Side-chain replacements in a nanobody directed at UPF0235 protein H6P80_02300

Target, from Sphingomonadales (possibly a single domain of the protein): MSDGGKRRRAEAGASEIAALIGVDGRLRLRVTPHAKRDRLTVERDAPGGPRLRVWVIAVPEDGKANKAVVKLLAKALGKPKSALTIERGLTSRDKTIHIAGG

Starting nanobody (the binder): QVQLQESGGGLVQAGGSLRLSCAASGTTSTIFNMGWYRQAPGKERELVAGISPDGSTYYADSVKSRFTISRDNAKNTVYLQMNSLKPEDTAVYYCAAKAFYRGLRRYWGQGTQVTVSS

Co-folded model of the target and the binder:
């Protein structure tokens, strides 16, 4: 067992993220680019239901934030980046990602 | 590693009913979404019904109102009640489950044949 017993309470673990993925393979996100550090948290009381909050250091320009979001989420789920596709919200902070292969 | 055991398939007359079961075992990992896919000869495997850990469900349009998916989390078992069966429901039905084993993966059962005769 990894020494993770003192994790920050706001950060989402792999199991919490996986639980937010719908049966159709889709995951709702709210993204904050240009953040102080990369972070993932579950927002349970969000409009429209629970979603994942994602902070990335990357700036929003030229798809940099989108690439950072995909990289961070792929790592958290143990999946290749190619399994993740942003289906909605390419230019919006509110995004829907489809996760292929389950 | 997750193992899925399906049961309940068979031959049934059109208009009849069958209840499929799928039990998941062999894991220390949390099991997330579970569901049923089907594959008829010469066709691609398609998602029929799914259920999340919180009980949210999905149904393909072709089976809505006729099929009901349910889940017993204590037993890690998913059920598919199939009513008003039609010959076009004939297929091999596969249970699927998502779990962590070296990443988030979907696991499959061996399949159970459902044959609906007219």
């Amino acid at each position: 067992m990894s020494d993770g017993g003192k994790r920050r309470r706001a950060e989402a673990g792999a199991s919490e993220i996986a639980a937010l993925i719908g049966v159709d393979g889709r995951l709702r996100l709210r993204v904050t680019p240009h953040a102080k550090r990369d972070r993932l948290t579950v927002e349970r009381d969000a409009p429209g239901g629970p979603r994942l909050r994602v902070w990335v250091i990357a700036v929003p320009e030229d798809g940099k934030a989108n690439k950072a979001v995909v990289k961070l989420l792929a790592k958290a789920l143990g999946k290749p980046k190619s399994a993740l596709t942003i289906e909605r919200g390419l230019t919006s902070r509110d995004k829907t990602i489809h996760i292929a292969g389950g | 590693q997750v193992q899925l055991q399906e049961s309940g398939g068979g031959l049934v007359q059109a208009g009849g009913s069958l209840r499929l079961s799928c039990a998941a075992s062999g894991t220390t990992s949390t099991i997330f979404n579970m569901g049923w896919y089907r594959q008829a000869p010469g066709k691609e495997r398609e998602l029929v019904a799914g259920i999340s850990p919180d009980g949210s469900t999905y149904y393909a349009d072709s089976v809505k109102s006729r099929f009901t998916i349910s889940r017993d989390n204590a037993k890690n078992t998913v059920y598919l009640q199939m009513n008003s069966l039609k010959p076009e429901d004939t297929a091999v039905y596969y249970c699927a489950a998502k779990a962590f084993y070296r990443g988030l993966r979907r696991y499959w059962g061996q399949g159970t044949q459902v044959t609906v005769s007219s």

The target site comprised helical residues Ala14, Ser15, Ala18, Ala19, Leu20 and Leu77, the loop from Ile21 to Asp24, loop residues Gly78, Lys79 and Ala100 to Gly102, and strand residues Gly25 and Ile99. All structures and binding effects described here were predicted by computation, not measured in a laboratory. Both chains were numbered sequentially, without an antibody numbering scheme.

Initially, binder Phe32 (CDR1) and Phe100 (CDR3) lay against the helices, Asn33 (CDR1) hydrogen-bonded to the backbone of target Ile21 and Gly22, and Tyr58 (CDR2) touched target Val23. Binder Leu104 (CDR3) met target Ala18 and formed backbone hydrogen bonds with Leu77 and Lys79. Each round applied replacements to the working design, the best nanobody so far.

Round 1. The CDR3 replacement p.Gly103Ala was expected to enhance affinity greatly. Glycine had only grazed target Leu77 and Gly78, whereas alanine rested on Gly78. Elsewhere, binder Leu47 reached target Asp24, and binder Lys98 gained hydrogen bonds to the backbone of target Gly22 and Val23. The added methyl group may have both filled space and steadied the loop. Ala103 entered the working design.

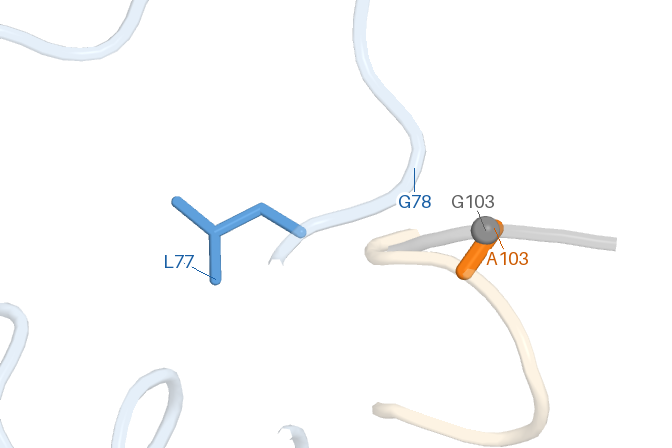
p.Gly103Ala beside target Leu77 and Gly78, with the old side chain in gray, the new one in orange and target residues in blue. Throughout, dashed lines are the polar contacts of just the one model drawn; the text follows the consensus of the predictions, so the two can differ.

Round 2. With p.Lys98Asn, in CDR3, a large reduction in affinity was expected. Lysine had hydrogen-bonded to the backbone of target Gly22, Val23 and Gly102, and the variant could not be docked reliably. In this setting, the shorter, uncharged asparagine probably could not bridge those loops. Lys98 stayed.

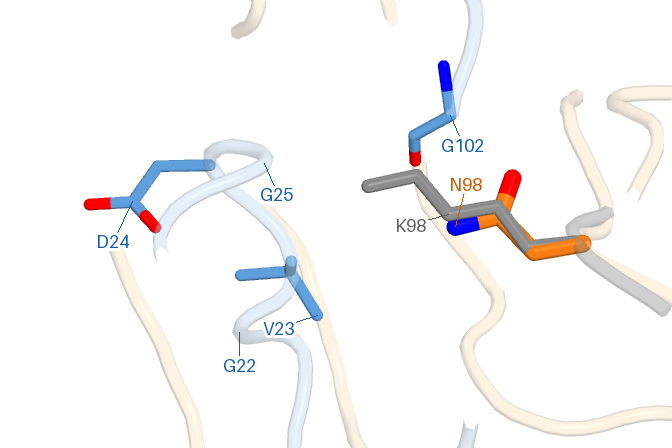
p.Lys98Asn overlaid on the earlier pose, near target Gly22, Val23 and Gly102.

Round 3. In CDR1, p.Met34Gly was expected to reduce affinity sharply. Methionine had made no consistent target contact, yet the variant lacked a dependable binding mode. This position usually points into the nanobody core, so its loss may have undermined the loop. Met34 was retained.

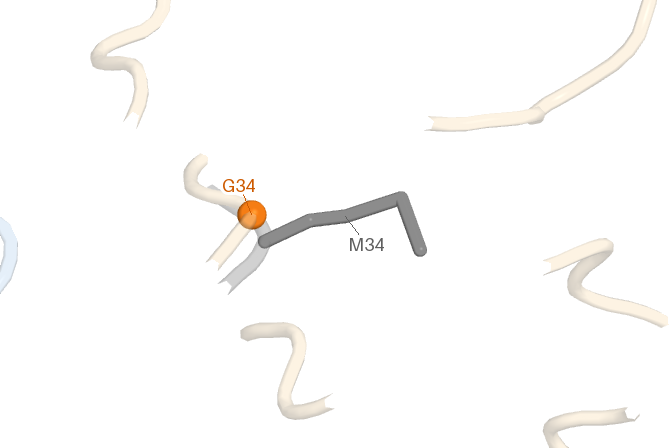
p.Met34Gly, with no target residue close enough to be drawn.

Round 4. The CDR3 replacement p.Arg106Lys was expected to reduce affinity greatly, despite preserving charge. Arginine had only brushed target Gly101 and Gly102, but lysine left the complex uncertain. Such light contacts did not explain the result. Arg106 remained.

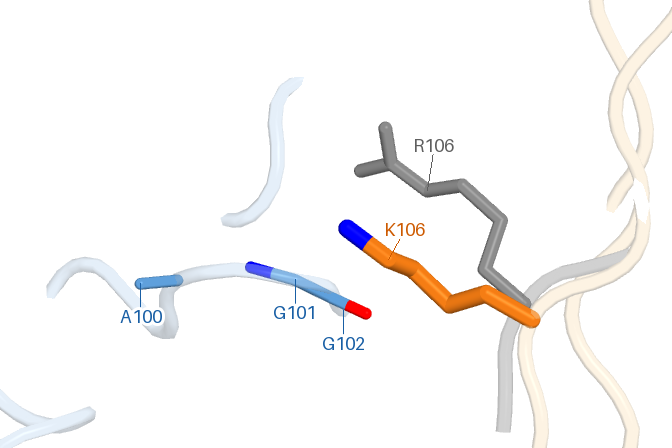
p.Arg106Lys overlaid on the earlier pose, near target Ala100, Gly101 and Gly102.

Round 5. For p.Phe100Trp, in CDR3, the expectation was much lower affinity. Phenylalanine had covered target Ala14, Ser15, Ala18 and Leu77, and no credible arrangement emerged with tryptophan. The larger ring system may have been too bulky for this helical patch. Phe100 was kept.

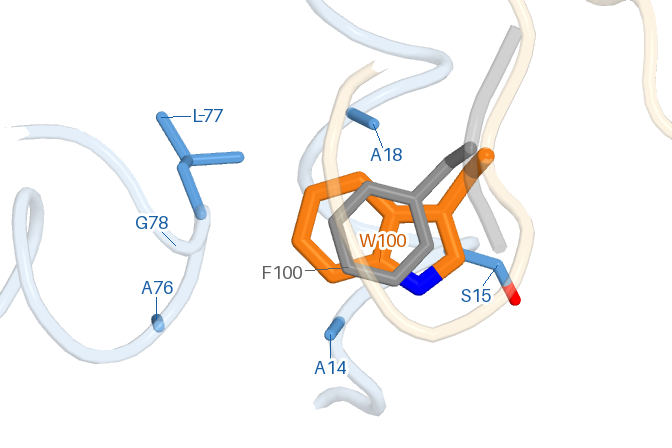
p.Phe100Trp overlaid on the earlier pose, near target Ala14, Ser15, Ala18 and Leu77.

Round 6. At the same position, p.Phe100Met was expected to reduce affinity markedly. Methionine gave no reliable placement against the patch that phenylalanine had occupied. Hydrophobicity alone thus seemed insufficient, perhaps because a flexible, unbranched chain offered too little defined shape. The working design was unchanged.

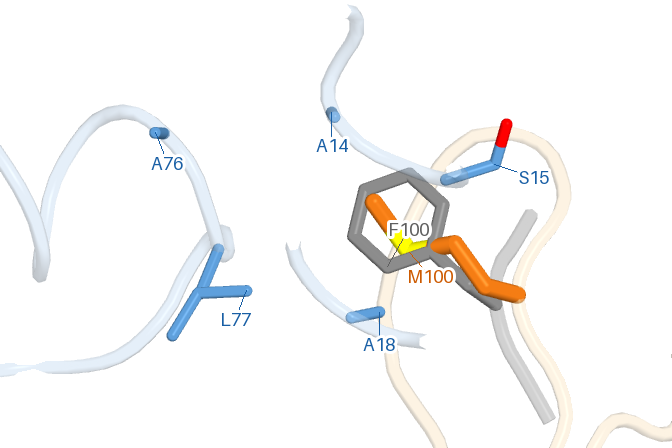
p.Phe100Met overlaid on the earlier pose, near target Ala14, Ser15, Ala18 and Leu77.

Round 7. The CDR2 replacement p.Ile51Val was expected to reduce affinity. Both side chains made only marginal contact with target Val23, so the interface offered no explanation. Removing a carbon may have loosened the binder's own packing. Ile51 stayed.

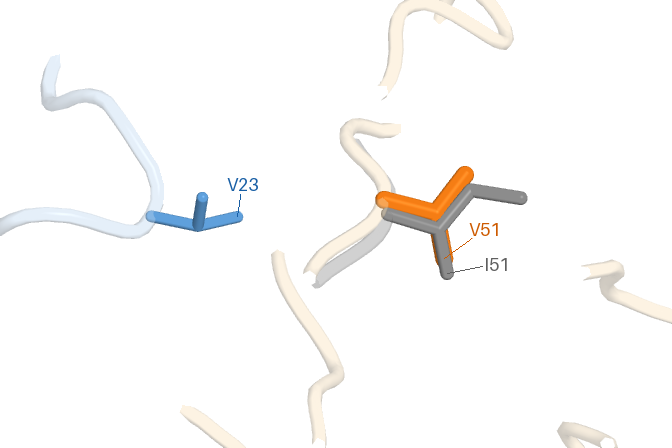
p.Ile51Val near target Val23.

Round 8. In CDR1, p.Asn33Tyr was expected to cause a large loss of affinity. Asparagine had hydrogen-bonded to the backbone of target Ile21 and touched Val23, while the tyrosine variant could not be positioned with confidence. A bulky ring was probably a poor substitute for a compact amide so near the target backbone. Asn33 was retained.

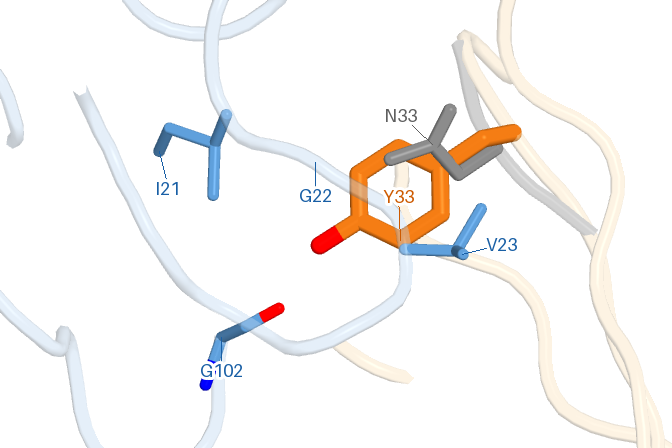
p.Asn33Tyr overlaid on the earlier pose, near target Ile21, Gly22 and Val23.

Round 9. Together, p.Ile31Ser (CDR1) and p.Thr57Ala (CDR2) were expected to reduce affinity severely. Neither original residue had engaged the target steadily, but the variant had no well-defined docking. The contacts did not account for this, and neither replacement could be singled out. Both were discarded.

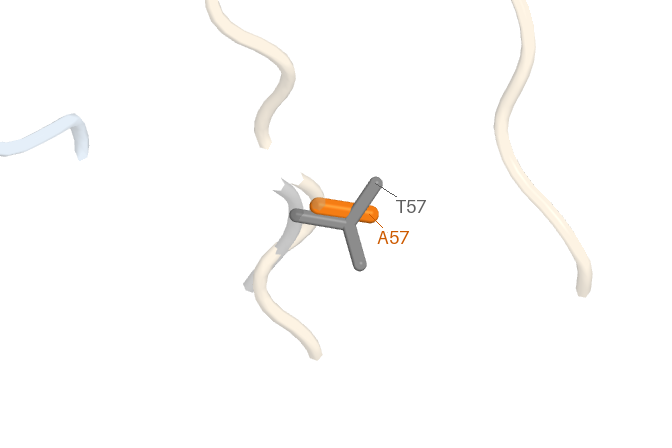
p.Thr57Ala overlaid on the earlier pose, with no target residue close enough to be drawn.

Round 10. The CDR3 pair p.Lys98Asn and p.Leu104Phe was expected to enhance affinity greatly. Leucine had lain against target Lys79 and Gly102. Phenylalanine instead nestled among target Ala18, Ile21, Leu77 and Ile99, keeping the backbone bond to Leu77 and adding one to Lys79. Asn98 hydrogen-bonded to the backbone of target Ile21 and Gly22, giving up lysine's links to Val23 and Gly102. Binder Tyr37, in the framework, gained a hydrogen bond to the backbone of target Val23, while binder Phe100 lost target Ser15 and Ala18.

Because p.Lys98Asn alone had fared badly in round 2, Phe104 evidently made the difference, perhaps by anchoring CDR3 in a hydrophobic pocket from which the shorter asparagine could reach the loop. Whether Asn98 itself helped was unresolved. Both replacements were carried forward.

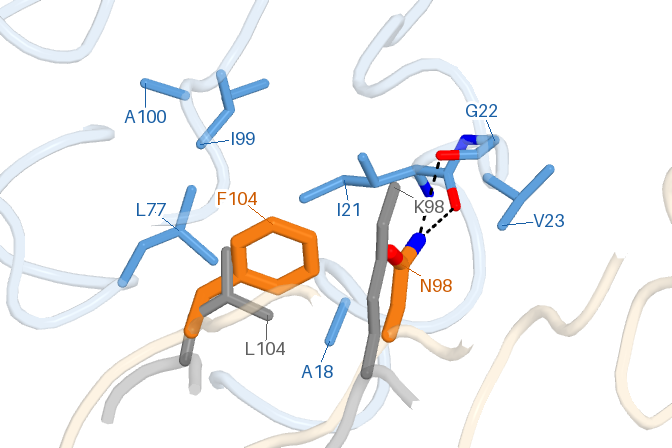
p.Leu104Phe and p.Lys98Asn among target Ala18, Ile21, Gly22, Leu77 and Ile99.

Round 11. In CDR3, p.Phe100Ile was expected to leave affinity essentially unchanged. Phenylalanine had touched target Ala14 and Leu77, and isoleucine touched Ala14 and Ala18. The branched hydrophobe apparently traded one contact for a comparable one. The working design kept Phe100.

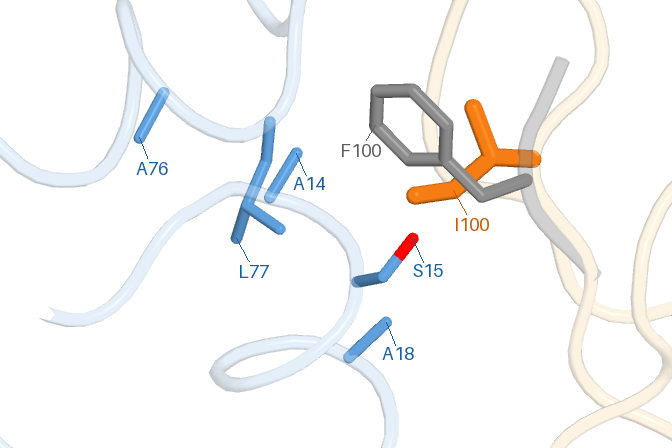
p.Phe100Ile near target Ala14, Ala18 and Leu77.

Round 12. A steep fall in affinity was expected from p.Gly50Lys, in CDR2. Glycine had scarcely reached target Val23, whereas lysine pressed against it and hydrogen-bonded to the Gly22 backbone. However, the nanobody shifted, and binder Asn33, Tyr37 and Leu47 lost interactions with target Gly22, Val23 and Asp24, respectively. The long side chain probably took up space that the target loop needed. Gly50 stayed.

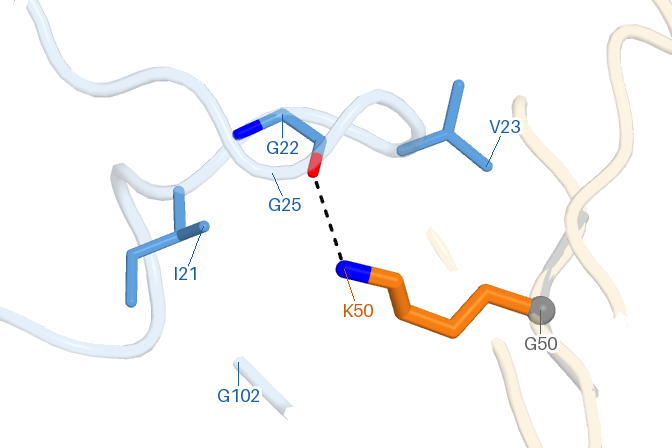
p.Gly50Lys near target Gly22 and Val23, with the old binder overlaid on the new pose.

Round 13. At the base of CDR3, p.Ala96Pro was expected to have little effect on affinity. Proline sat more firmly on target Val23 than alanine had, but binder Asn33 lost its packing against target Gly22 and Val23, and binder Tyr37 lost its hydrogen bond. Gain and losses seemingly cancelled. Ala96 remained.

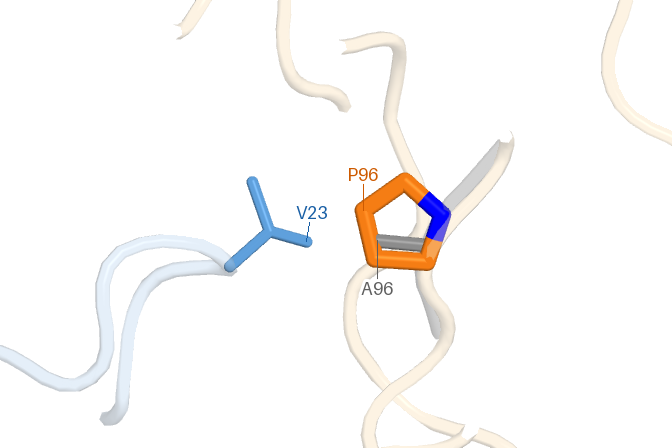
p.Ala96Pro beside target Val23.

Round 14. The CDR3 replacement p.Phe104Ser was expected to reduce affinity drastically. It removed the ring lodged among target Ala18, Ile21, Leu77 and Ile99, and no trustworthy complex resulted. Serine could in principle make the same backbone bonds, which suggested that hydrophobic filling of the pocket was needed as well. Phe104 was kept.

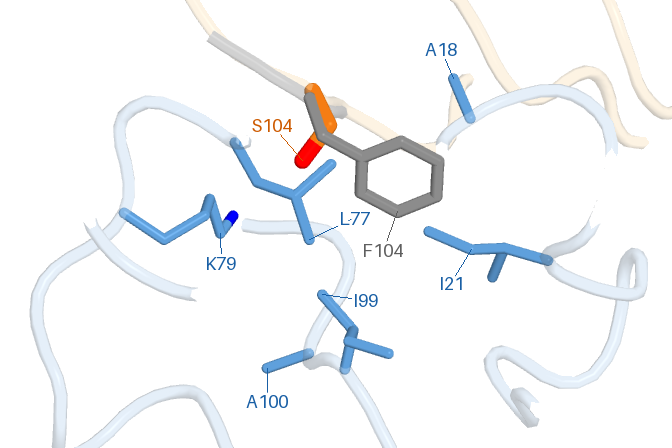
p.Phe104Ser overlaid on the earlier pose, near target Ala18, Ile21, Leu77 and Ile99.

Round 15. Combining p.Phe32Val (CDR1) with p.Phe100Ile (CDR3) was expected to enhance affinity. Valine kept target Ala18 and Ala19 but released Ser15, while isoleucine added Ser15 and Ala18 to the Ala14 and Leu77 contacts of its predecessor. Binder Pro53 reached target Ala19 and binder Phe104 packed against target Lys79, although binder Asn33 left target Val23. Since p.Phe100Ile alone had been neutral, the gain appeared to require Val32, whose smaller size may have let isoleucine settle across the helix. Both joined the working design.

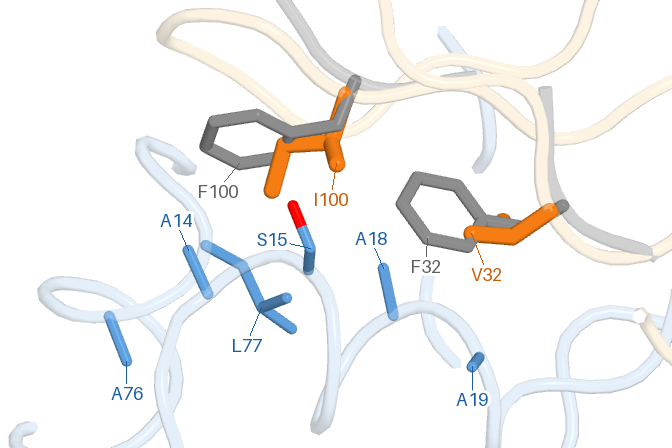
p.Phe100Ile and p.Phe32Val against target Ala14, Ser15, Ala18, Ala19 and Leu77.

Round 16. Jointly, p.Tyr58Phe (CDR2) and p.Arg102Asn (CDR3) were expected to reduce affinity strongly. Tyrosine had touched target Val23 and hydrogen-bonded to its backbone, whereas phenylalanine made no lasting contact. Binder residue 102 only skimmed target Leu77 and Gly78 in either form. Despite some new packing elsewhere, binder Asn33 and Asn98 lost hydrogen bonds to target Ala19 and Ile21, respectively. The missing hydroxyl was a plausible cause, but was not tested separately. Neither replacement was adopted.

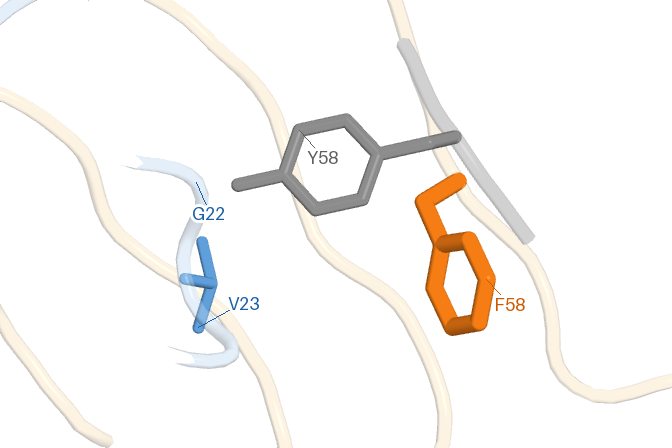
p.Tyr58Phe near target Gly22 and Val23.

Round 17. With p.Ile100Phe and p.Ala103Pro, both in CDR3, affinity was expected to decline. Residue 100 still covered target Ala14, Ser15, Ala18 and Leu77, and residue 103 still rested on target Gly78. These unchanged contacts left the decline unexplained and attributable to either replacement or both. Ile100 and Ala103 stayed.

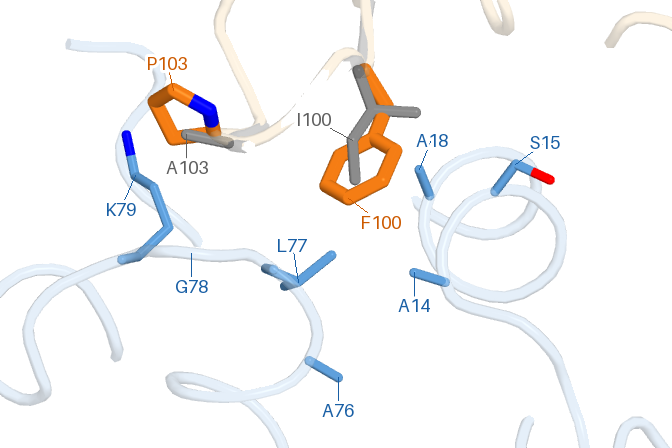
p.Ile100Phe and p.Ala103Pro near target Ala14, Ala18, Leu77 and Gly78.

Round 18. The CDR1 pair p.Asn33Asp and p.Gly35Leu was expected to reduce affinity greatly. Asparagine had hydrogen-bonded to the backbone of target Ala19 and Ile21, and glycine had lain just within reach of target Val23. The variant yielded no convincing complex. Aspartate cannot ordinarily donate hydrogen bonds to backbone carbonyls, and leucine may have crowded Val23, but their effects were not separable. Both were discarded.

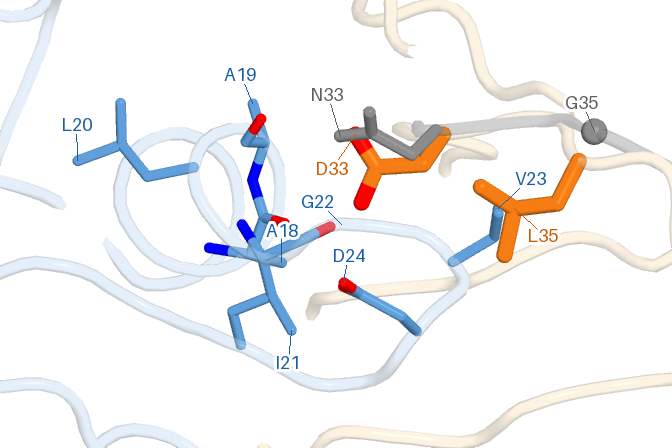
p.Asn33Asp and p.Gly35Leu overlaid on the earlier pose, near target Ala19, Ile21 and Val23.

The best design overall came from round 15 and carried p.Phe32Val, p.Lys98Asn, p.Phe100Ile, p.Gly103Ala and p.Leu104Phe. Its interface was modelled with confidence, and its predicted affinity far exceeded that of the starting nanobody.

Final nanobody: QVQLQESGGGLVQAGGSLRLSCAASGTTSTIVNMGWYRQAPGKERELVAGISPDGSTYYADSVKSRFTISRDNAKNTVYLQMNSLKPEDTAVYYCAANAIYRAFRRYWGQGTQVTVSS

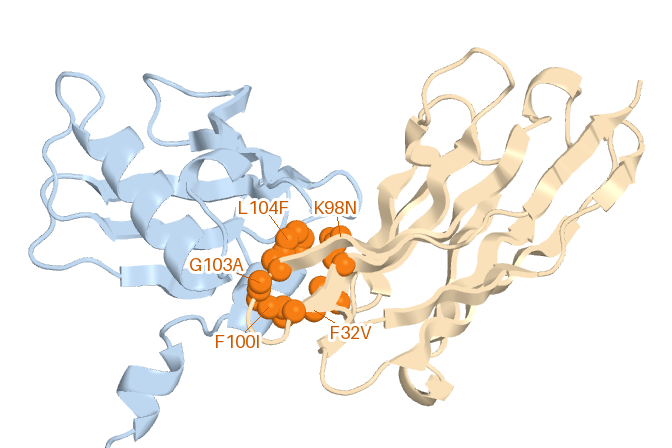
The whole final complex, with the target in pale blue, the binder in pale orange and side chains differing from the start as orange spheres.

Overall, the predictions favored hydrophobic packing at the target's helices combined with hydrogen bonds to its loop backbone. Binder Phe104 filled the pocket formed by target Ala18, Ile21, Leu77 and Ile99, the branched pair Val32 and Ile100 covered the alanine-rich helix, and the small Ala103 rested on target Gly78. Hydrogen bonds came from the amides of binder Asn33 and Asn98 (the latter favored only alongside Phe104) and the hydroxyls of Tyr37 and Tyr58. By the final design, binder Arg106 also bonded to the backbone of target Val23, Ile99 and Gly101.

The predictions disfavored serine at binder position 104, tryptophan or methionine at 100, tyrosine at 33, and lysine at 50 or 106. They also argued against trimming Met34 or Ile51, although these residues made little or no contact with the target.